# Editing a minibinder against a Streptomyces phosphopantetheine-binding protein

The target is a phosphopantetheine-binding protein from Streptomyces.

Target sequence: LPEPEFLGDAYRAPRNLHEEMLAGLFAEVLEVDQVGIDDGFFALGGHSLLATRLTSRIRSVLGVEVPIRAVFENPTVAGLTPWLT

Starting binder sequence: NPITLEEMKTVLRTIVADLDPDEPVDFESMTPEEILRWYERNREKYPMPEADIARFRELVAAQ

A model of the two together, with the target as the first chain:
Amino acid sequence: LPEPEFLGDAYRAPRNLHEEMLAGLFAEVLEVDQVGIDDGFFALGGHSLLATRLTSRIRSVLGVEVPIRAVFENPTVAGLTPWLT
Amino acid sequence: NPITLEEMKTVLRTIVADLDPDEPVDFESMTPEEILRWYERNREKYPMPEADIARFRELVAAQ
């Protein structure tokens, strides 16, 4: 293949505190070093059980209730950040 | 996909609680096959990523 190793989107760094905090929780739950704001939770190896852990961590750390359906429908830091405001 | 059958029950309880908090389902009284049939009948109500649905079917088939 002419494009052998480009498997993901370019990294986009968190733009504010909310995105930084949520990207940190993604990284923690997914056990990866770094998560860009457009990286898909499921594309990075997430699955439904980890999604339940993510919503639990968001609640316990950030005090916000994010329904698991929101993670299924908007599985990026950028997509979920509006729930924090 | 490392999800076990017991962990899938936890996921399903979370989804049901999120969408129908007043109508819990007693998954512990059901066989894996009964749970899958219940899920298939209700999947429009309880969306889940296709990869996880496929994993659930694999887990049940391995019984």

All structures and binding effects here are model predictions, so experiments might show something different.

## p.Glu7Asp/p.Leu19Ile

Both edits fall in the binder's first helix, where Glu7 rests against target Leu49 and Leu19 against target Arg69. Under p.Glu7Asp/p.Leu19Ile, predicted binding is better, and this variant becomes the parent sequence, the base for further edits.

Asp7 keeps the Leu49 contact, while Ile19 has no steady partner. The contacts do not explain the gain, and neither edit can be credited alone.

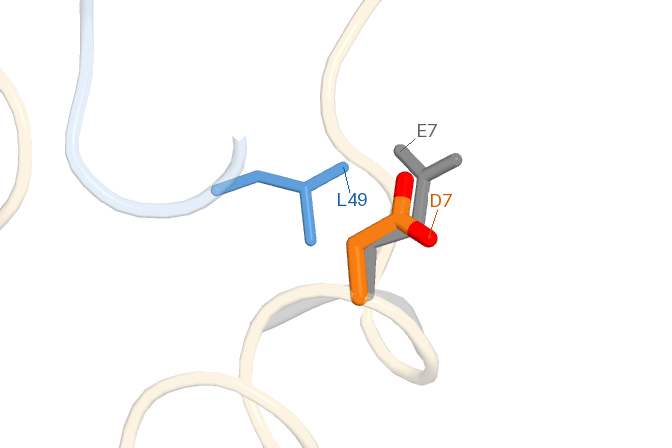
The p.Glu7Asp edit beside target Leu49, with the old side chain gray, the new one orange and the target blue. Here and below, any dashes link polar atoms that lie close in one sampled model; the text follows the consensus of the predictions, so the two can differ.

## p.Asp18Arg

In the parent sequence, Asp18 of helix 1 touches target Pro67 and forms a salt bridge with target Arg69. With p.Asp18Arg, the design is predicted to be a far poorer binder, and the edit is dropped.

The variant has no reliable placement on the target. A likely reason is that the charge reversal turns attraction to Arg69 into repulsion.

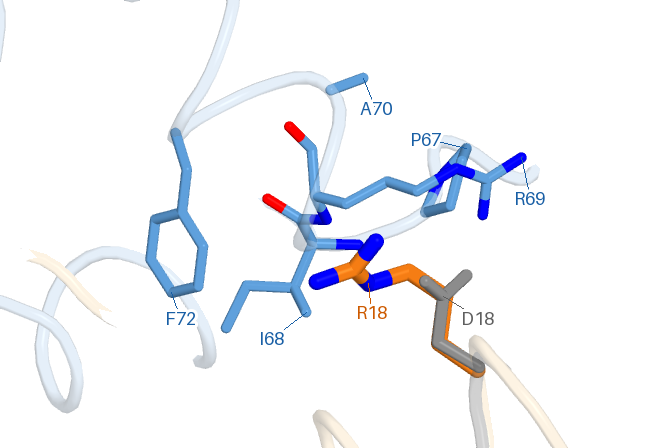
The p.Asp18Arg variant laid onto the parent's pose, with target Pro67, Ile68, Arg69, Ala70 and Phe72.

## p.Asp7Pro

Binder Asp7 lies against target Leu49. When it comes to p.Asp7Pro, modelled binding gets much worse, so Asp7 stays.

No convincing complex emerges. Proline lacks a backbone amide hydrogen and restricts backbone geometry, so it may distort this stretch of helix 1.

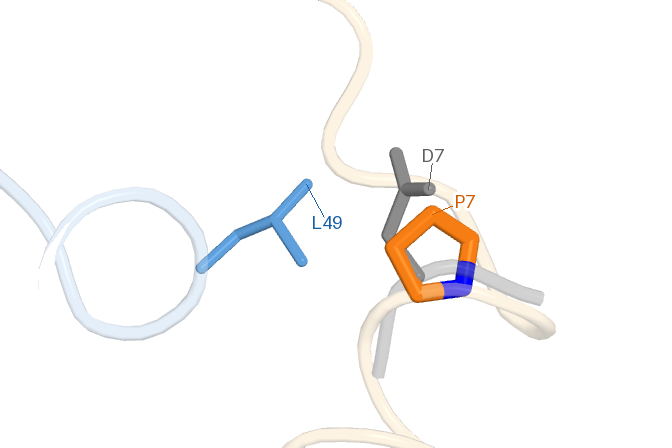
The p.Asp7Pro edit beside target Leu49.

## p.Asp18Glu/p.Pro49Phe

Binder Asp18 contacts target Pro67 and Arg69, while Pro49, in a binder loop, nestles against target Phe42 and Phe72. As I read the prediction, p.Asp18Glu/p.Pro49Phe is a large loss for binding, and neither edit is kept.

The binder's position becomes uncertain. Glutamate retains the charge but may misplace it, and phenylalanine may crowd the target's aromatic pair. Either could be responsible.

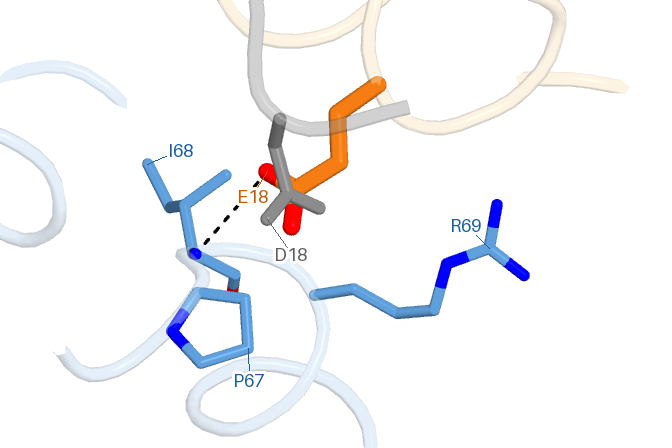
The p.Asp18Glu edit with target Pro67, Ile68 and Arg69.

## p.Ile3Met

Ile3, in the binder's N-terminal loop, touches only target His47 at this stage. The p.Ile3Met edit seems to enhance predicted affinity, and it joins the parent sequence.

Met3 reaches target His47, Ser48 and Leu49. Its longer, unbranched side chain probably follows this surface more easily than isoleucine does.

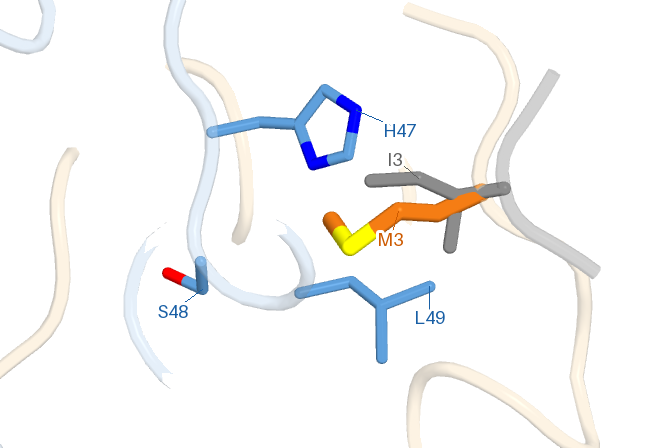
The p.Ile3Met edit with target His47, Ser48 and Leu49.

## p.Asp18Gln/p.Pro49Leu

Binder Asp18 still pairs with target Arg69, and binder Pro49 still meets target Phe42 and Phe72. Benchmarked against the parent sequence, the p.Asp18Gln/p.Pro49Leu variant ranks far lower for computed binding and is set aside.

No dependable bound arrangement is found. Glutamine removes the charge needed for a salt bridge, and leucine may loosen a loop that proline holds in shape. Their effects cannot be separated here.

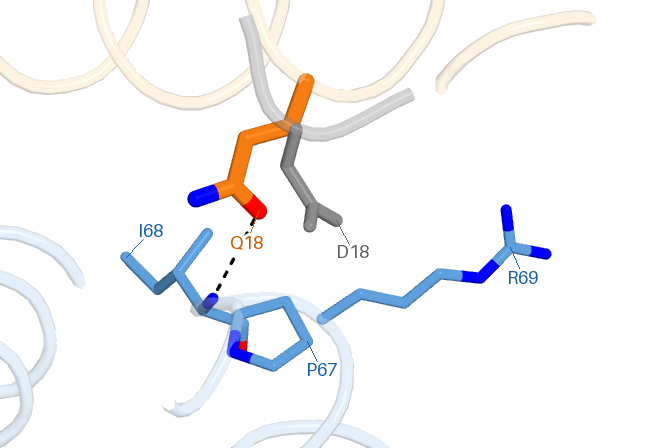
The p.Asp18Gln edit with target Pro67, Ile68 and Arg69.

## p.Pro47Tyr

Binder loop residue Pro47 only grazes target Phe72. Under p.Pro47Tyr, predicted binding is far worse, so proline remains.

Tyr47 does settle against Phe72, so the contacts alone do not explain the loss. Perhaps giving up proline's rigidity costs more than the aromatic contact returns.

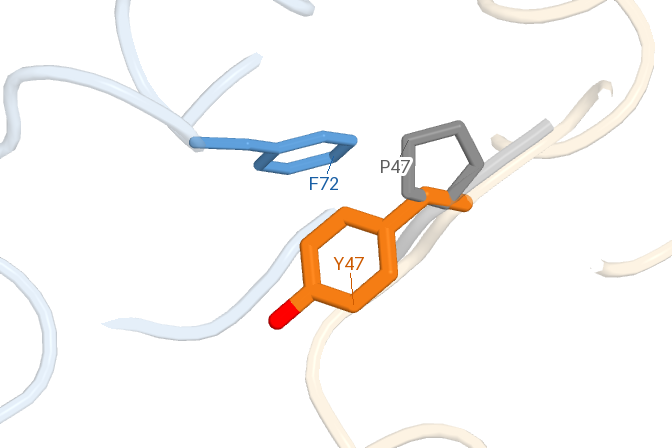
The p.Pro47Tyr edit beside target Phe72.

## p.Asp52Phe

Asp52, in binder helix 3, touches target His47 and Ser48 and hydrogen-bonds to both the backbone and side chain of that serine. With p.Asp52Phe, the design is expected to bind far more poorly than the parent sequence, which stands.

The variant cannot be placed with confidence. Phenylalanine's side chain can make neither hydrogen bond, and its ring probably crowds this polar site.

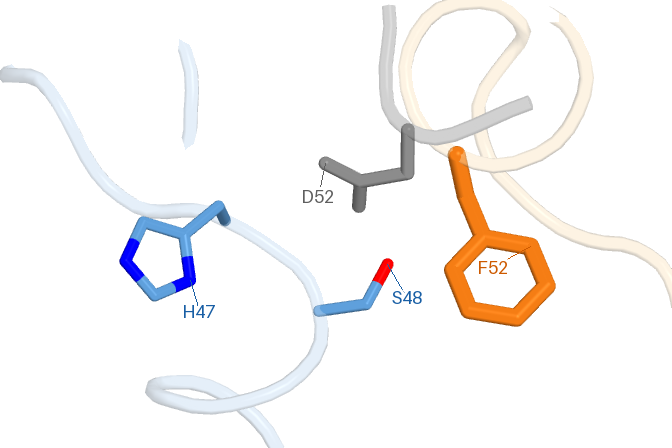
The p.Asp52Phe edit with target His47 and Ser48.

## p.Ile19Glu

Binder Ile19 makes only glancing contact with target Arg69. When it comes to p.Ile19Glu, modelled binding gets better, and the edit is carried forward.

Glu19 forms a salt bridge with Arg69, and this charge pairing is the likely source of the gain. Nearby, binder Ile15 now touches target Ile68, binder Asp18 hydrogen-bonds to the Ile68 backbone, and the backbone of binder Lys45 hydrogen-bonds to Arg69.

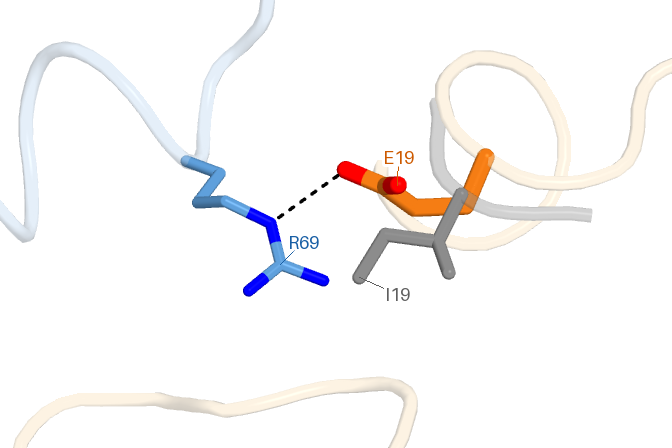
The p.Ile19Glu edit beside target Arg69.

## p.Leu5Ile

Leu5, in binder helix 1, has no lasting contact with the target. The way I see it, p.Leu5Ile is a non-event for predicted binding, and the parent sequence keeps leucine.

Ile5 has no steady partner either. Exchanging similar hydrophobic residues outside the interface probably changes little.

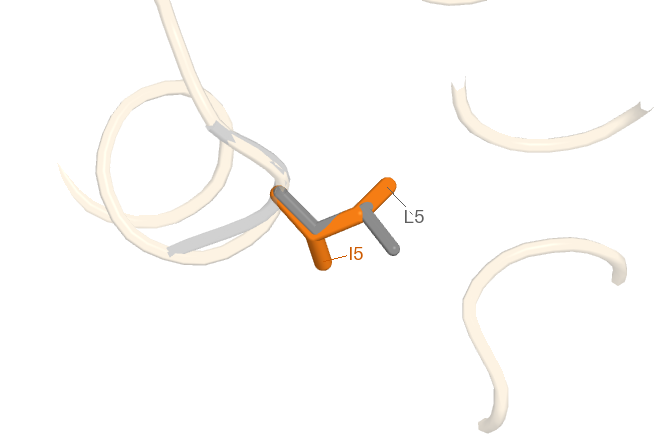
The p.Leu5Ile edit, with no target residue close enough to be drawn.

## p.Val11Ala

Val11, in binder helix 1, sits against target Ser48 and Leu49. The p.Val11Ala edit appears to raise computed affinity, and it enters the parent sequence.

Ala11 keeps both contacts with less bulk, which may let the helix sit more comfortably. The backbone of binder Asn1 gains a hydrogen bond to target His47, and binder Asp18 now leans on target Ile68. Meanwhile, binder Pro2, Met3 and Thr14 lose touch with target His47, Ser48 and Ile68, respectively.

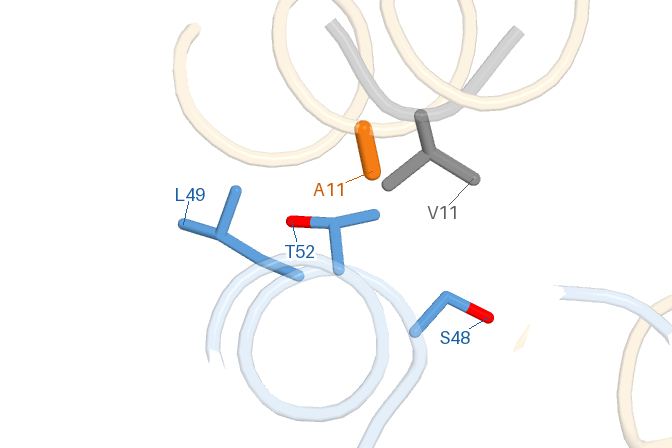
The p.Val11Ala edit with target Ser48, Leu49 and Thr52.

## p.Asp18Leu/p.Asp52Asn

Binder Asp18 now touches target Ile68 and hydrogen-bonds to its backbone, while binder Asp52 touches target His47 and hydrogen-bonds to target Ser48. Compared with the parent sequence, the p.Asp18Leu/p.Asp52Asn variant ranks far lower for predicted binding, so both aspartates stay.

No trustworthy complex results. Leucine's side chain cannot hydrogen-bond, and asparagine trades a charged group for a neutral amide. Losing either carboxylate could account for the drop.

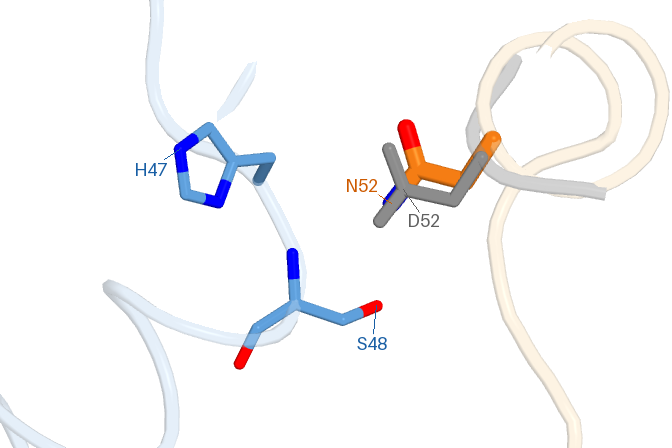
The p.Asp52Asn edit with target His47 and Ser48, the variant laid onto the parent's pose.

## p.Glu19Asp/p.Pro49Met

Binder Glu19 pairs with target Arg69, and binder Pro49 rests on target Phe42 and Phe72. Under p.Glu19Asp/p.Pro49Met, computed binding is much worse, and both edits are discarded.

Asp19 preserves the salt bridge, but Met49 leaves the aromatic pair and merely brushes target Ser48. Binder Asn1 and Asp52 lose their contacts with target His47, although binder Ile15 gains one with target Thr52. The lost aromatic packing is a plausible cause, but the shorter acid at position 19 may contribute.

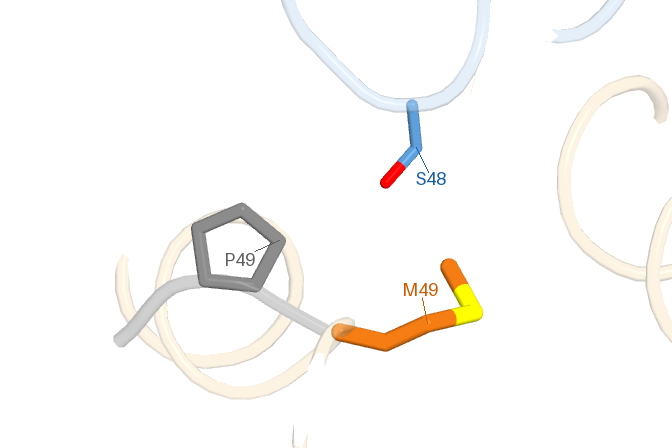
The p.Pro49Met edit near target Ser48, with the old binder laid onto the new pose.

## p.Met3Pro

Binder Met3 now contacts only target His47. With p.Met3Pro, the design is predicted to be a much weaker binder, so methionine is retained.

Pro3 still touches His47, and binder Asp52 gains packing against target Ser48, but the hydrogen bond from binder Asn1 to His47 disappears. A second proline directly after binder Pro2 may stiffen the terminus into a less suitable shape.

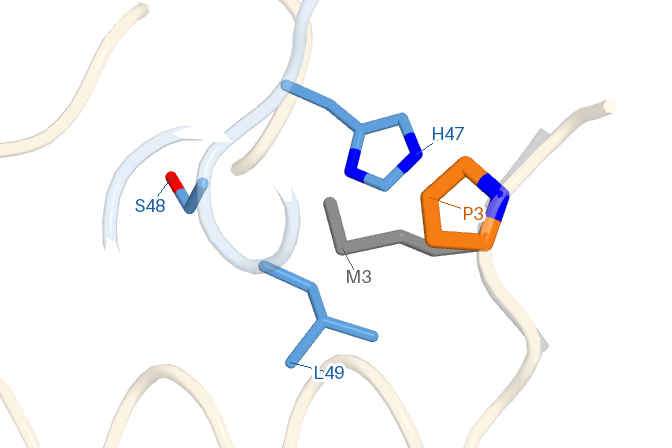
The p.Met3Pro edit with target His47, Ser48 and Leu49.

## p.Ala11Lys

Binder Ala11 tucks against target Ser48 and Leu49. When it comes to p.Ala11Lys, modelled binding gets far worse, and alanine stays.

The variant finds no clear seat on the target. Together with the gain from valine to alanine, this suggests a tight space with no room for a long, charged side chain.

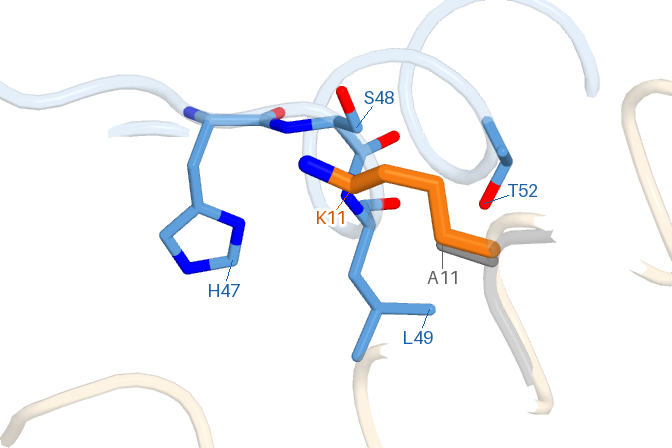
The p.Ala11Lys variant laid onto the parent's pose, with target His47, Ser48, Leu49 and Thr52.

## p.Asp7Met

Binder Asp7 still lies against target Leu49. As I read the prediction, p.Asp7Met is a loss for binding, and the parent sequence is unchanged.

Met7 keeps the Leu49 contact. Target His47 regains contact with binder Pro2 but loses its hydrogen bond with binder Asn1. That shift may matter, or an acidic residue may simply suit the start of helix 1 better, even beside a hydrophobic partner.

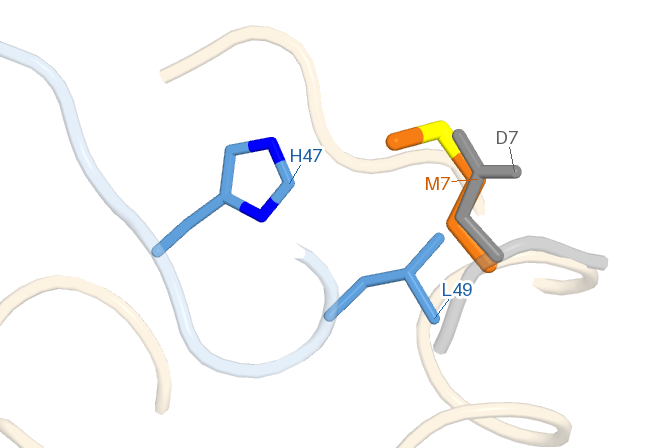
The p.Asp7Met edit with target His47 and Leu49.

## p.Asp52Glu

Binder Asp52 touches target His47 and hydrogen-bonds to the backbone and side chain of target Ser48. The p.Asp52Glu edit seems to diminish predicted affinity sharply, and it is not adopted.

Glu52 makes the same contacts, but binder Asn1 loses its hydrogen bond to His47, and binder Ala11 and Asp18 lose their packing against target Leu49 and Ile68, respectively. The extra methylene probably preserves the local bonds by displacing the rest of the binder.

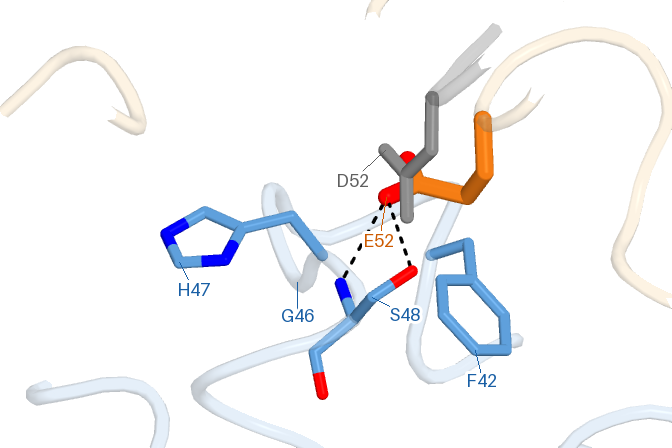
The p.Asp52Glu edit with target Phe42, Gly46, His47 and Ser48.

## The final design: p.Ile3Met/p.Glu7Asp/p.Val11Ala/p.Leu19Glu

The best design overall is the parent sequence established by p.Val11Ala. It ranks far above the starting binder for predicted binding, and its interface is modelled with confidence.

Final binder sequence: NPMTLEDMKTALRTIVADEDPDEPVDFESMTPEEILRWYERNREKYPMPEADIARFRELVAAQ

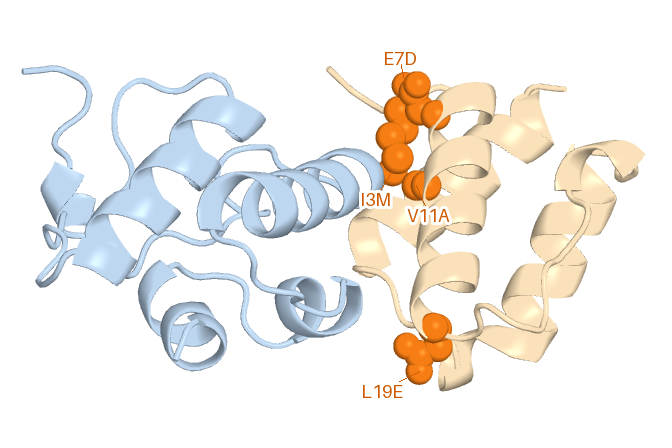
The whole final complex, with the target pale blue, the binder pale orange and side chains that differ from the start as orange spheres.

## What this target wants from a binder

Around target His47, Ser48 and Leu49, the predictions favor a close fit. Binder position 52 does best as aspartate, hydrogen-bonded to Ser48, and position 11 as a small alanine. Flexible methionine is preferred at position 3, and aspartate outranks methionine and proline at position 7.

Around target Ile68 and Arg69, they favor acidic side chains, with binder Asp18 bonding to the Ile68 backbone and binder Glu19 pairing with Arg69. Hydrophobic contacts complete the favored interface: binder Ile15 meets target Ile68 and Phe72, binder Met48 meets Phe72, and binder Pro49 meets target Phe42 and Phe72. Ile15 and Met48 are untested, and Pro49 is only ever changed alongside another residue, so their individual importance is less certain.

The predictions argue against a positive charge at binder position 18, larger side chains at 11 or 52, new prolines at 3 or 7, and tyrosine in place of Pro47. They also suggest judging each edit across the whole interface, since a side chain can keep or add a local contact while the design as a whole fares worse.